# Reshaping a nanobody against a class III-fold aminotransferase

The starting design is a 116-residue nanobody lying across a largely helical surface of its target, an aminotransferase class III-fold pyridoxal phosphate-dependent enzyme from Actinomycetes.

Target sequence: MLAAAADKTLEIVSRPEFLAHVRTVGAHLMERLRDLATRYPRIGDVRGLGLMIGLELVDRDGRPDTPLTLHLAHRGMDHGLILRTSRYGRGNVLKIRPPLIITTEEADLLCDRLETLFAAEAT

Starting design: EVQLVESGGGLVQAGGSLRLSCAASGSISNVNAIGWYRQAPGKQRVVVASIYSTGGTLYSNSVKGRFTISRDNAKNTVYLQMNSLKPEDTAVYYCWLLKDRRRPYWGQGTQVTVSS

Structure prediction before any mutation:
Amino acid sequence: MLAAAADKTLEIVSRPEFLAHVRTVGAHLMERLRDLATRYPRIGDVRGLGLMIGLELVDRDGRPDTPLTLHLAHRGMDHGLILRTSRYGRGNVLKIRPPLIITTEEADLLCDRLETLFAAEAT
Amino acid sequence: EVQLVESGGGLVQAGGSLRLSCAASGSISNVNAIGWYRQAPGKQRVVVASIYSTGGTLYSNSVKGRFTISRDNAKNTVYLQMNSLKPEDTAVYYCWLLKDRRRPYWGQGTQVTVSS
């Protein structure tokens, strides 16, 4: 039973058109997040490959800001976001790992939620 | 600059209902997000509900199923219908919006007190 369900999932995610979808939505998400970074200077860098994306957080001097990173990861739950931190909470990268089946509409909603998180909570 | 004025707060018994209104001094049809935060005494201000430019909504887990956010763009007003109120909902409720600018606009707040 579990093996049959896992086999079906692997078949779907291996299709070339599914991988192209992941790359396309990932590129869209990166474009949106880089635009967000131009408006919120606490985002020092946006990095990613496909749907594996990280936001590097910095203080006013451009130095890594671990306290801000932990704060936003915690507060993200109130904004409907599940955000991970780098280096077991000692780093300054917010990790965004959306589901591989994410649609463009869902990626836009994710970005809207991130924007409100940064606008209201990244002080 | 946009000014936001909240109204509809007050004292209500647990289990009761209130409807908050937030009137904006300018158009709200093109905002990135609009919604409500609340701040209980001695606590940080936390999100309650939001409407995004995409039409999507967000409710904090503590209010899901009890609160409903809505907007009337023609009146430049956002509403928060609060049902099944609990003493834990006691707070100052702030209207909030994010426009094409980087900083948010905040109202002055309206007190909601839920007595047990």

Every structure here is predicted, and every verdict on binding is computed from those structures rather than measured. Numbering runs sequentially along each chain, without an antibody scheme.

In the binder's CDR2 loop, Tyr52 rests on the target's Leu109, Asp112, Arg113 and Thr116. CDR3 covers the same helix from Glu115 to Ala120, while the framework reaches target Arg75, Asp78, His79 and Glu121. Each step alters the working design, meaning the best one so far.

## Step 1: Y52F

This change removes the hydroxyl from binder Tyr52, which lies against target Leu109, Asp112, Arg113 and Thr116. The predicted effect is negative, so tyrosine stays. Phenylalanine keeps the same neighbours, but the backbone of binder Thr57 loses its hydrogen bond to Arg113, suggesting that the hydroxyl helps seat the loop.

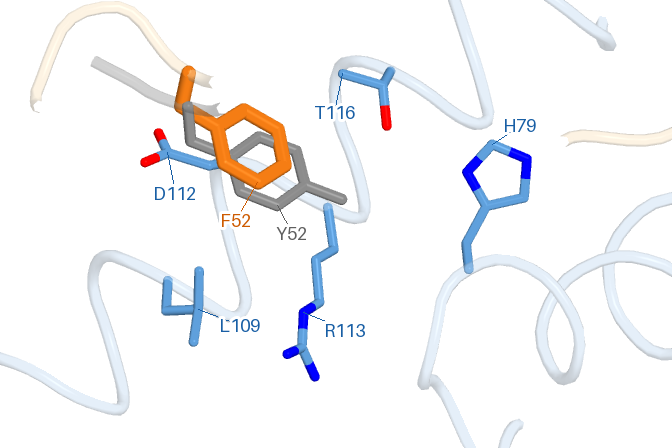
Y52F, with the old side chain gray, the new one orange, and target residues including Asp112, Arg113 and Thr116 blue. Each close-up shows one of several predicted models, with close polar atoms joined by dashes; the discussion ignores those that don't recur across predictions.

## Step 2: L58I/P104L

Leu58 in CDR2 touches target His79, and Pro104 in CDR3 touches target Ala119. With both replaced, predicted affinity rises, and the pair enters the working design.

The binder shifts position. Ile58 reaches target Gly80 and Arg113 as well as His79, while Leu104 only grazes Ala119. Framework hydrogen bonds move from target Arg75 and Glu121 to His71 and the backbones of Thr116 and Ala119. The new seating may explain the gain, but neither change can be credited alone.

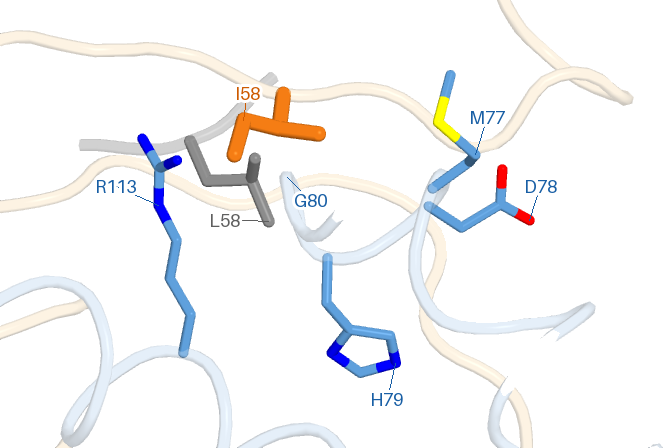
L58I beside target His79, Gly80 and Arg113.

## Step 3: I58D

Binder Ile58, against target His79, Gly80 and Arg113, becomes a short acid. The change is predicted to be tolerated, with no clear gain, and Ile58 remains. Asp58 forms a salt bridge with Arg113 but no longer reaches Gly80, and binder Tyr52 loses a hydrogen bond to target Thr116. These effects may cancel.

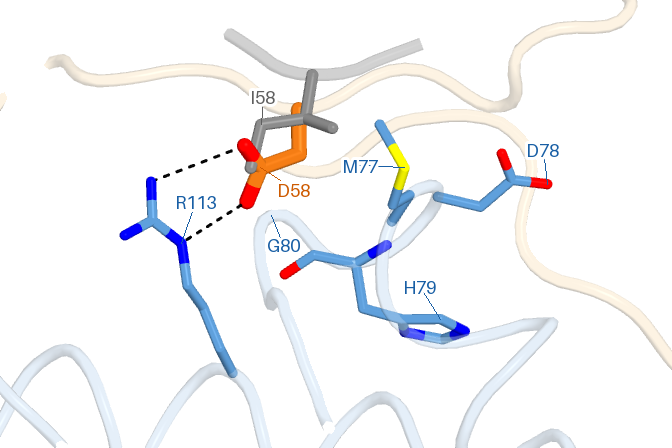
I58D with target His79, Gly80 and Arg113.

## Step 4: R102P

Proline replaces CDR3's Arg102, which forms a salt bridge with target Asp35 and lies along target Arg39 despite their like charges. The variant scores far below the working design and is dropped. Pro102 still touches Arg39 but cannot pair with Asp35, a likely cause of the decline.

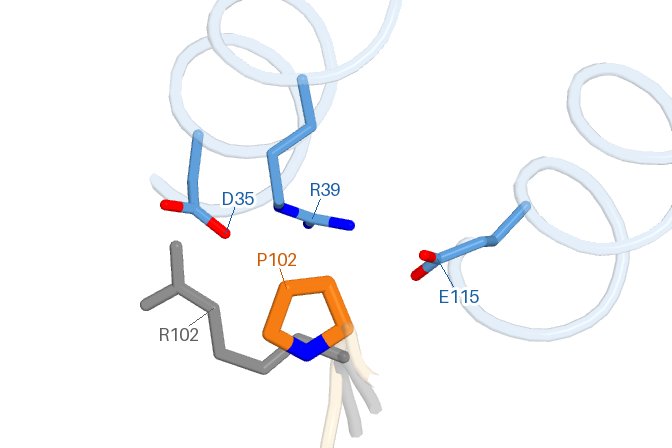
R102P near target Asp35, Arg39 and Glu115.

## Step 5: L98R

Leu98 in CDR3 sits against target Asp112 and Glu115, and arginine brings a positive charge to these acids. Predicted affinity falls sharply, so Leu98 is kept. No reliable bound arrangement emerges. Perhaps the site needs leucine's shape and cannot house a longer side chain, even one of complementary charge.

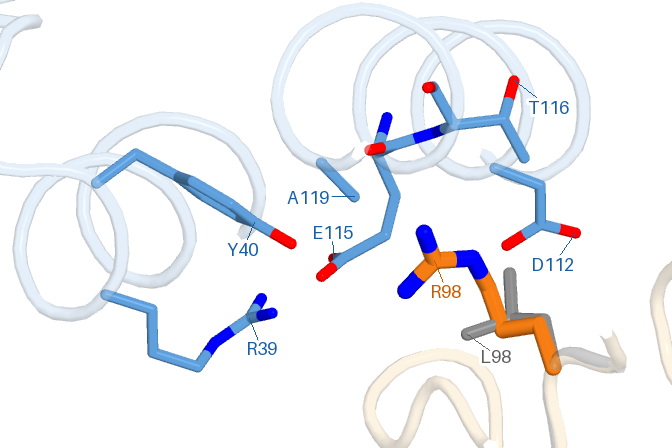
L98R overlaid on the earlier pose, with target Asp112, Glu115 and Thr116.

## Step 6: L104V

Binder Leu104, only brushing target Ala119, is shortened to valine. This version comes out ahead in the prediction and becomes the working design. Val104 nestles against target Glu115 and Ala119, and new hydrogen bonds join binder Gln44 to the target's Glu121 backbone and the binder's Arg102 backbone to target Arg39. The compact side chain probably lets the surfaces settle together.

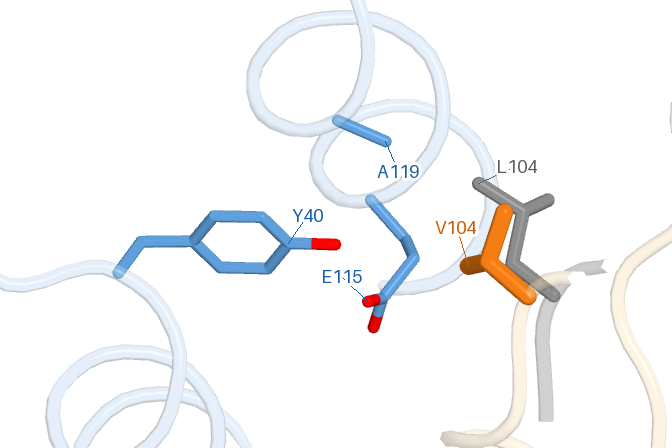
L104V among target Tyr40, Glu115 and Ala119.

## Step 7: Y52F

The change from step 1 returns in a different setting: binder Tyr52 now hydrogen-bonds to target Thr116, in addition to its ring contacts. It is predicted to be severely damaging and is discarded. The variant cannot be placed with confidence. The hydroxyl plausibly matters more now that it has a partner, showing how a change's cost can depend on the surrounding design.

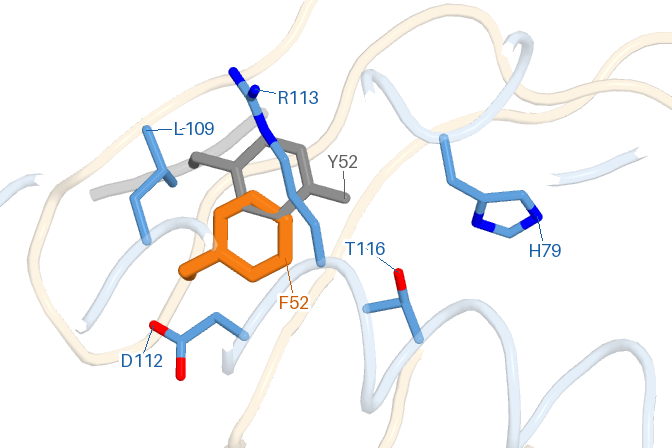
Y52F beside target Leu109, Asp112, Arg113 and Thr116.

## Step 8: W96I

Trp96 in CDR3, which leans on target Thr116, gives way to the smaller isoleucine. The variant scores about level with the working design, which keeps Trp96. Ile96 makes no consistent target contact, while the backbone of binder Gly55 gains a hydrogen bond to target Arg113. Either the ring contributes little or the new bond compensates.

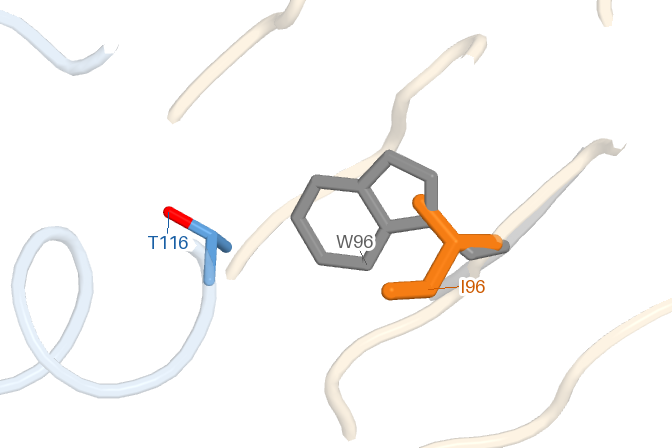
W96I next to target Thr116.

## Step 9: R102T

Threonine replaces binder Arg102, which pairs with target Asp35 and meets target Arg39 through packing and a backbone hydrogen bond. The predicted effect is strongly negative, and arginine stays. Thr102 still touches Arg39, but the salt bridge disappears, as do framework contacts with target Glu121. Since proline also fared poorly, the missing long, positive side chain is the likely common cause.

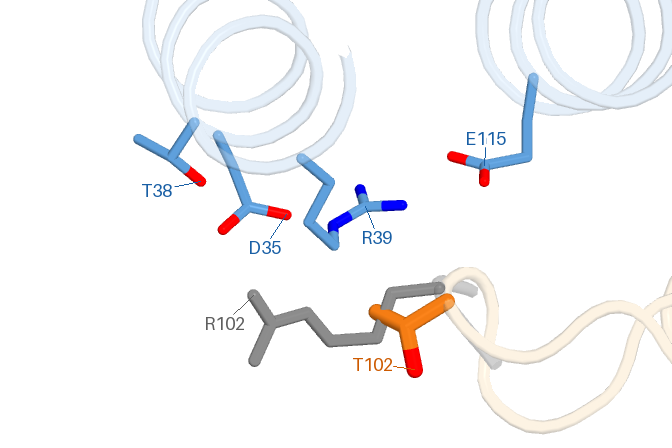
R102T with target Asp35, Thr38 and Arg39.

## Step 10: Y52W/R102Y

Binder Tyr52, hydrogen-bonded to target Thr116, grows to tryptophan, while binder Arg102, paired with target Asp35, becomes tyrosine. The combination comes out far behind in the prediction and is set aside. With no dependable model of the complex, the cause is uncertain. Each change removes a polar group used at the interface, and their effects cannot be separated.

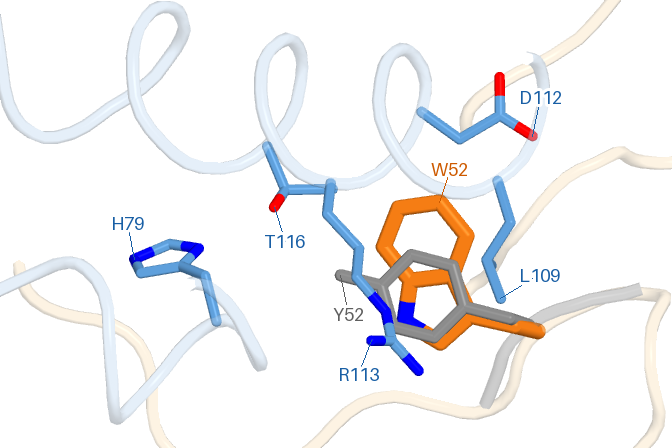
Y52W superimposed on the earlier pose, with target Leu109, Asp112, Arg113 and Thr116.

## Step 11: R101L

CDR3's Arg101 forms a salt bridge with target Asp108 while lying against the like-charged target Arg32. Leucine removes both attraction and repulsion. Predicted affinity falls steeply, so Arg101 is retained. The variant has no trustworthy placement, but the result suggests that pairing with Asp108 outweighs the cost of approaching Arg32.

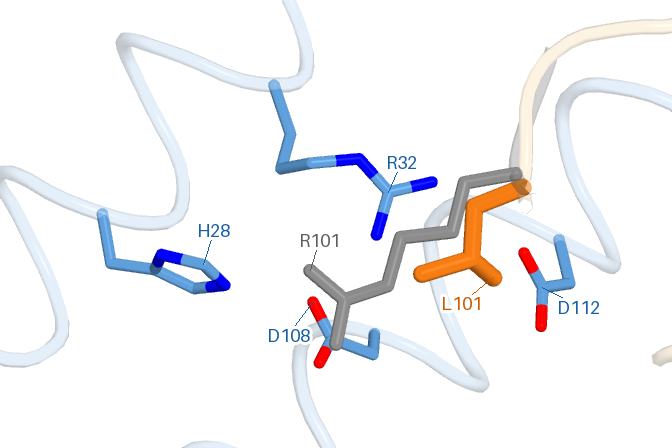
R101L laid onto the earlier pose, near target His28, Arg32 and Asp108.

## Step 12: A33K

Ala33 in CDR1, in marginal contact with target Thr116, becomes a long, charged lysine. The result scores far below the working design and is not kept. The prediction finds no convincing way to seat it. Lysine may simply lack room, since a light contact need not mean there is space to fill.

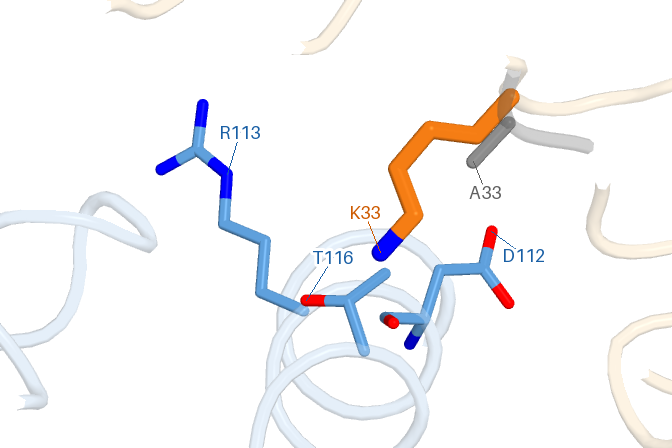
A33K overlaid on the earlier pose, with target Asp112, Arg113 and Thr116.

## Step 13: N32D/Y52L

Asn32 in CDR1 touches target Asp112, which also lies under binder Tyr52 along with Leu109, Arg113 and Thr116. Substituting aspartate and leucine is predicted to be highly damaging, and neither is adopted. The binder's position becomes uncertain. Repulsion between Asp32 and the target's acid, loss of the tyrosine ring and hydroxyl, or both could be responsible.

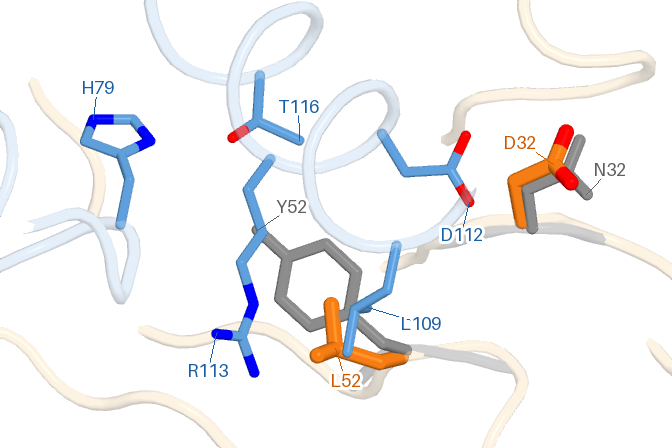
N32D/Y52L placed on the earlier pose, beside target Leu109, Asp112, Arg113 and Thr116.

## Step 14: L98I

Binder Leu98, resting on target Asp112 and Glu115, is exchanged for its isomer. The variant comes out behind in the prediction, leaving leucine in place. Ile98 touches Glu115 but not Asp112, and binder Arg102 loses its backbone hydrogen bond to target Arg39. Together with L98R, this suggests that leucine's particular shape matters here.

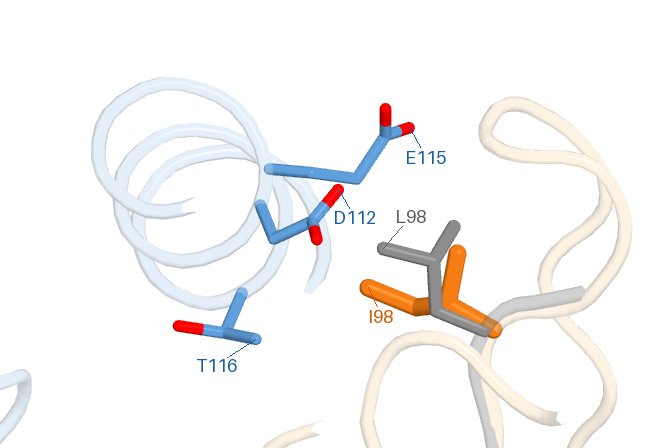
L98I against target Asp112, Glu115 and Thr116.

## Step 15: G56S

Gly56 in CDR2 has no persistent contact with the target, and serine gives it a small polar side chain. The predicted effect is positive, so Ser56 joins the working design. It hydrogen-bonds to target Arg113. That bond apparently outweighs losses elsewhere: binder Val104 leaves target Ala119, and binder Arg102 gives up its backbone bond to target Arg39.

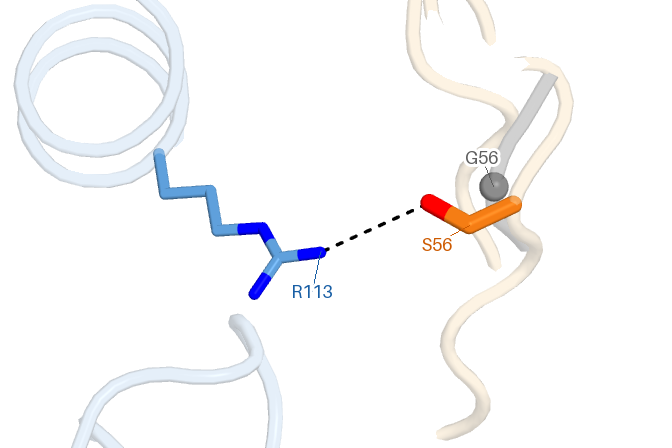
G56S beside target Arg113.

## Step 16: Y52M

Flexible methionine replaces binder Tyr52, which spans target Leu109, Asp112, Arg113 and Thr116. Predicted affinity falls a long way, and tyrosine remains. Met52 reaches only Asp112 and Thr116, without the hydrogen bond. Binder Asn32 also loses Asp112, and binder Tyr37 trades Thr116 for target His79 and Glu121. The site seems to need both ring and hydroxyl.

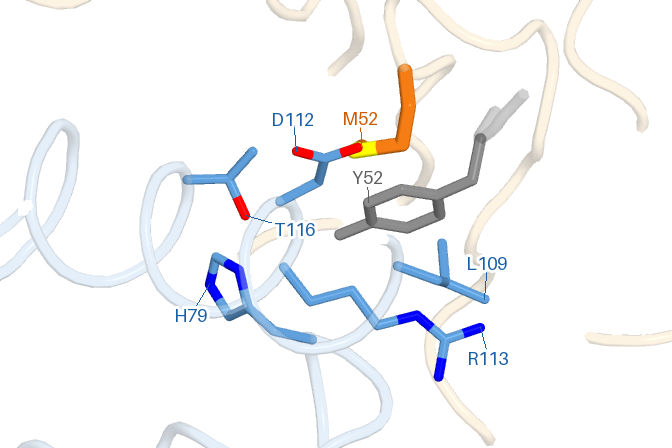
Y52M among target His79, Leu109, Asp112, Arg113 and Thr116.

## Step 17: R102P/V104K

In CDR3, proline replaces Arg102, the partner of target Asp35 and Arg39, and lysine replaces Val104, which touches target Glu115. The pair scores far below the working design and is rejected. The binder moves, neither new residue holds a stable contact, and framework packing against target Thr116, Ala120 and Glu121 is reduced. R102P was already costly alone, so lysine's share is unknown.

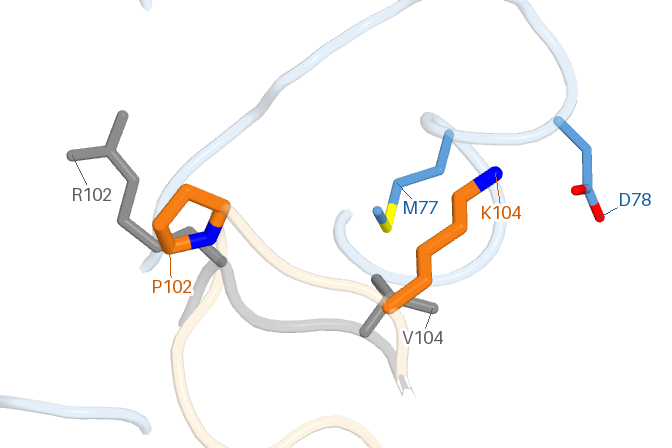
R102P/V104K, with the old binder laid onto the new pose and target Met77 and Asp78 drawn.

## Step 18: I58E

Binder Ile58, still against target His79, Gly80 and Arg113, becomes glutamate. The change is predicted to be advantageous and is carried forward. Glu58 preserves those contacts and adds a salt bridge with Arg113. Aspartate, tried in an earlier working design, made that bridge but sacrificed packing, so glutamate's extra methylene probably allows both.

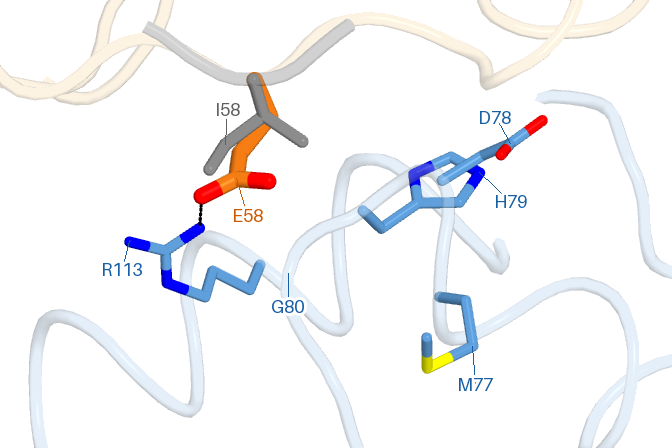
I58E with target His79, Gly80 and Arg113.

## The final design

The best design overall carries G56S/L58E/P104V and comes out far ahead of the start in the prediction, with a confidently modelled interface.

Final sequence: EVQLVESGGGLVQAGGSLRLSCAASGSISNVNAIGWYRQAPGKQRVVVASIYSTGSTEYSNSVKGRFTISRDNAKNTVYLQMNSLKPEDTAVYYCWLLKDRRRVYWGQGTQVTVSS

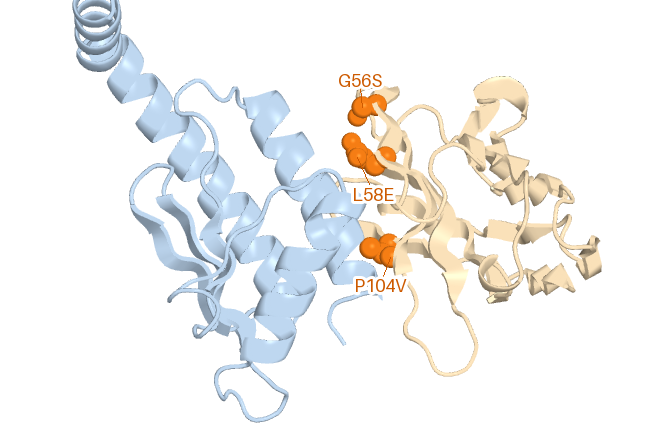
The final complex, with the target pale blue, the binder pale orange and the side chains of G56S/L58E/P104V as orange spheres.

## What this target wants from a binder

The predictions favor a binder centred on the target helix running from Asp108 to Ala120. Binder position 52 calls for tyrosine, its ring spread over target Leu109, Asp112 and Arg113 and a hydrogen bond reaching Thr116. Target Arg113 rewards polar partners: serine at binder position 56, and at 58 an acid long enough to keep packing against target His79 and Gly80.

In CDR3, the predictions favor arginines at 101 and 102, paired with target Asp108 and Asp35, even with target arginines close by. Leucine suits position 98 and compact valine suits 104, both against target Glu115, while position 96 tolerates isoleucine. The framework completes the modelled interface around target Asp78, His79 and Glu121, though no step changes it.

The predictions argue against replacing binder Tyr52, even conservatively, removing the charge at 101 or 102, and putting long, positive side chains at 33 or 98. Complementary charge appears to help most when it preserves the packing already there.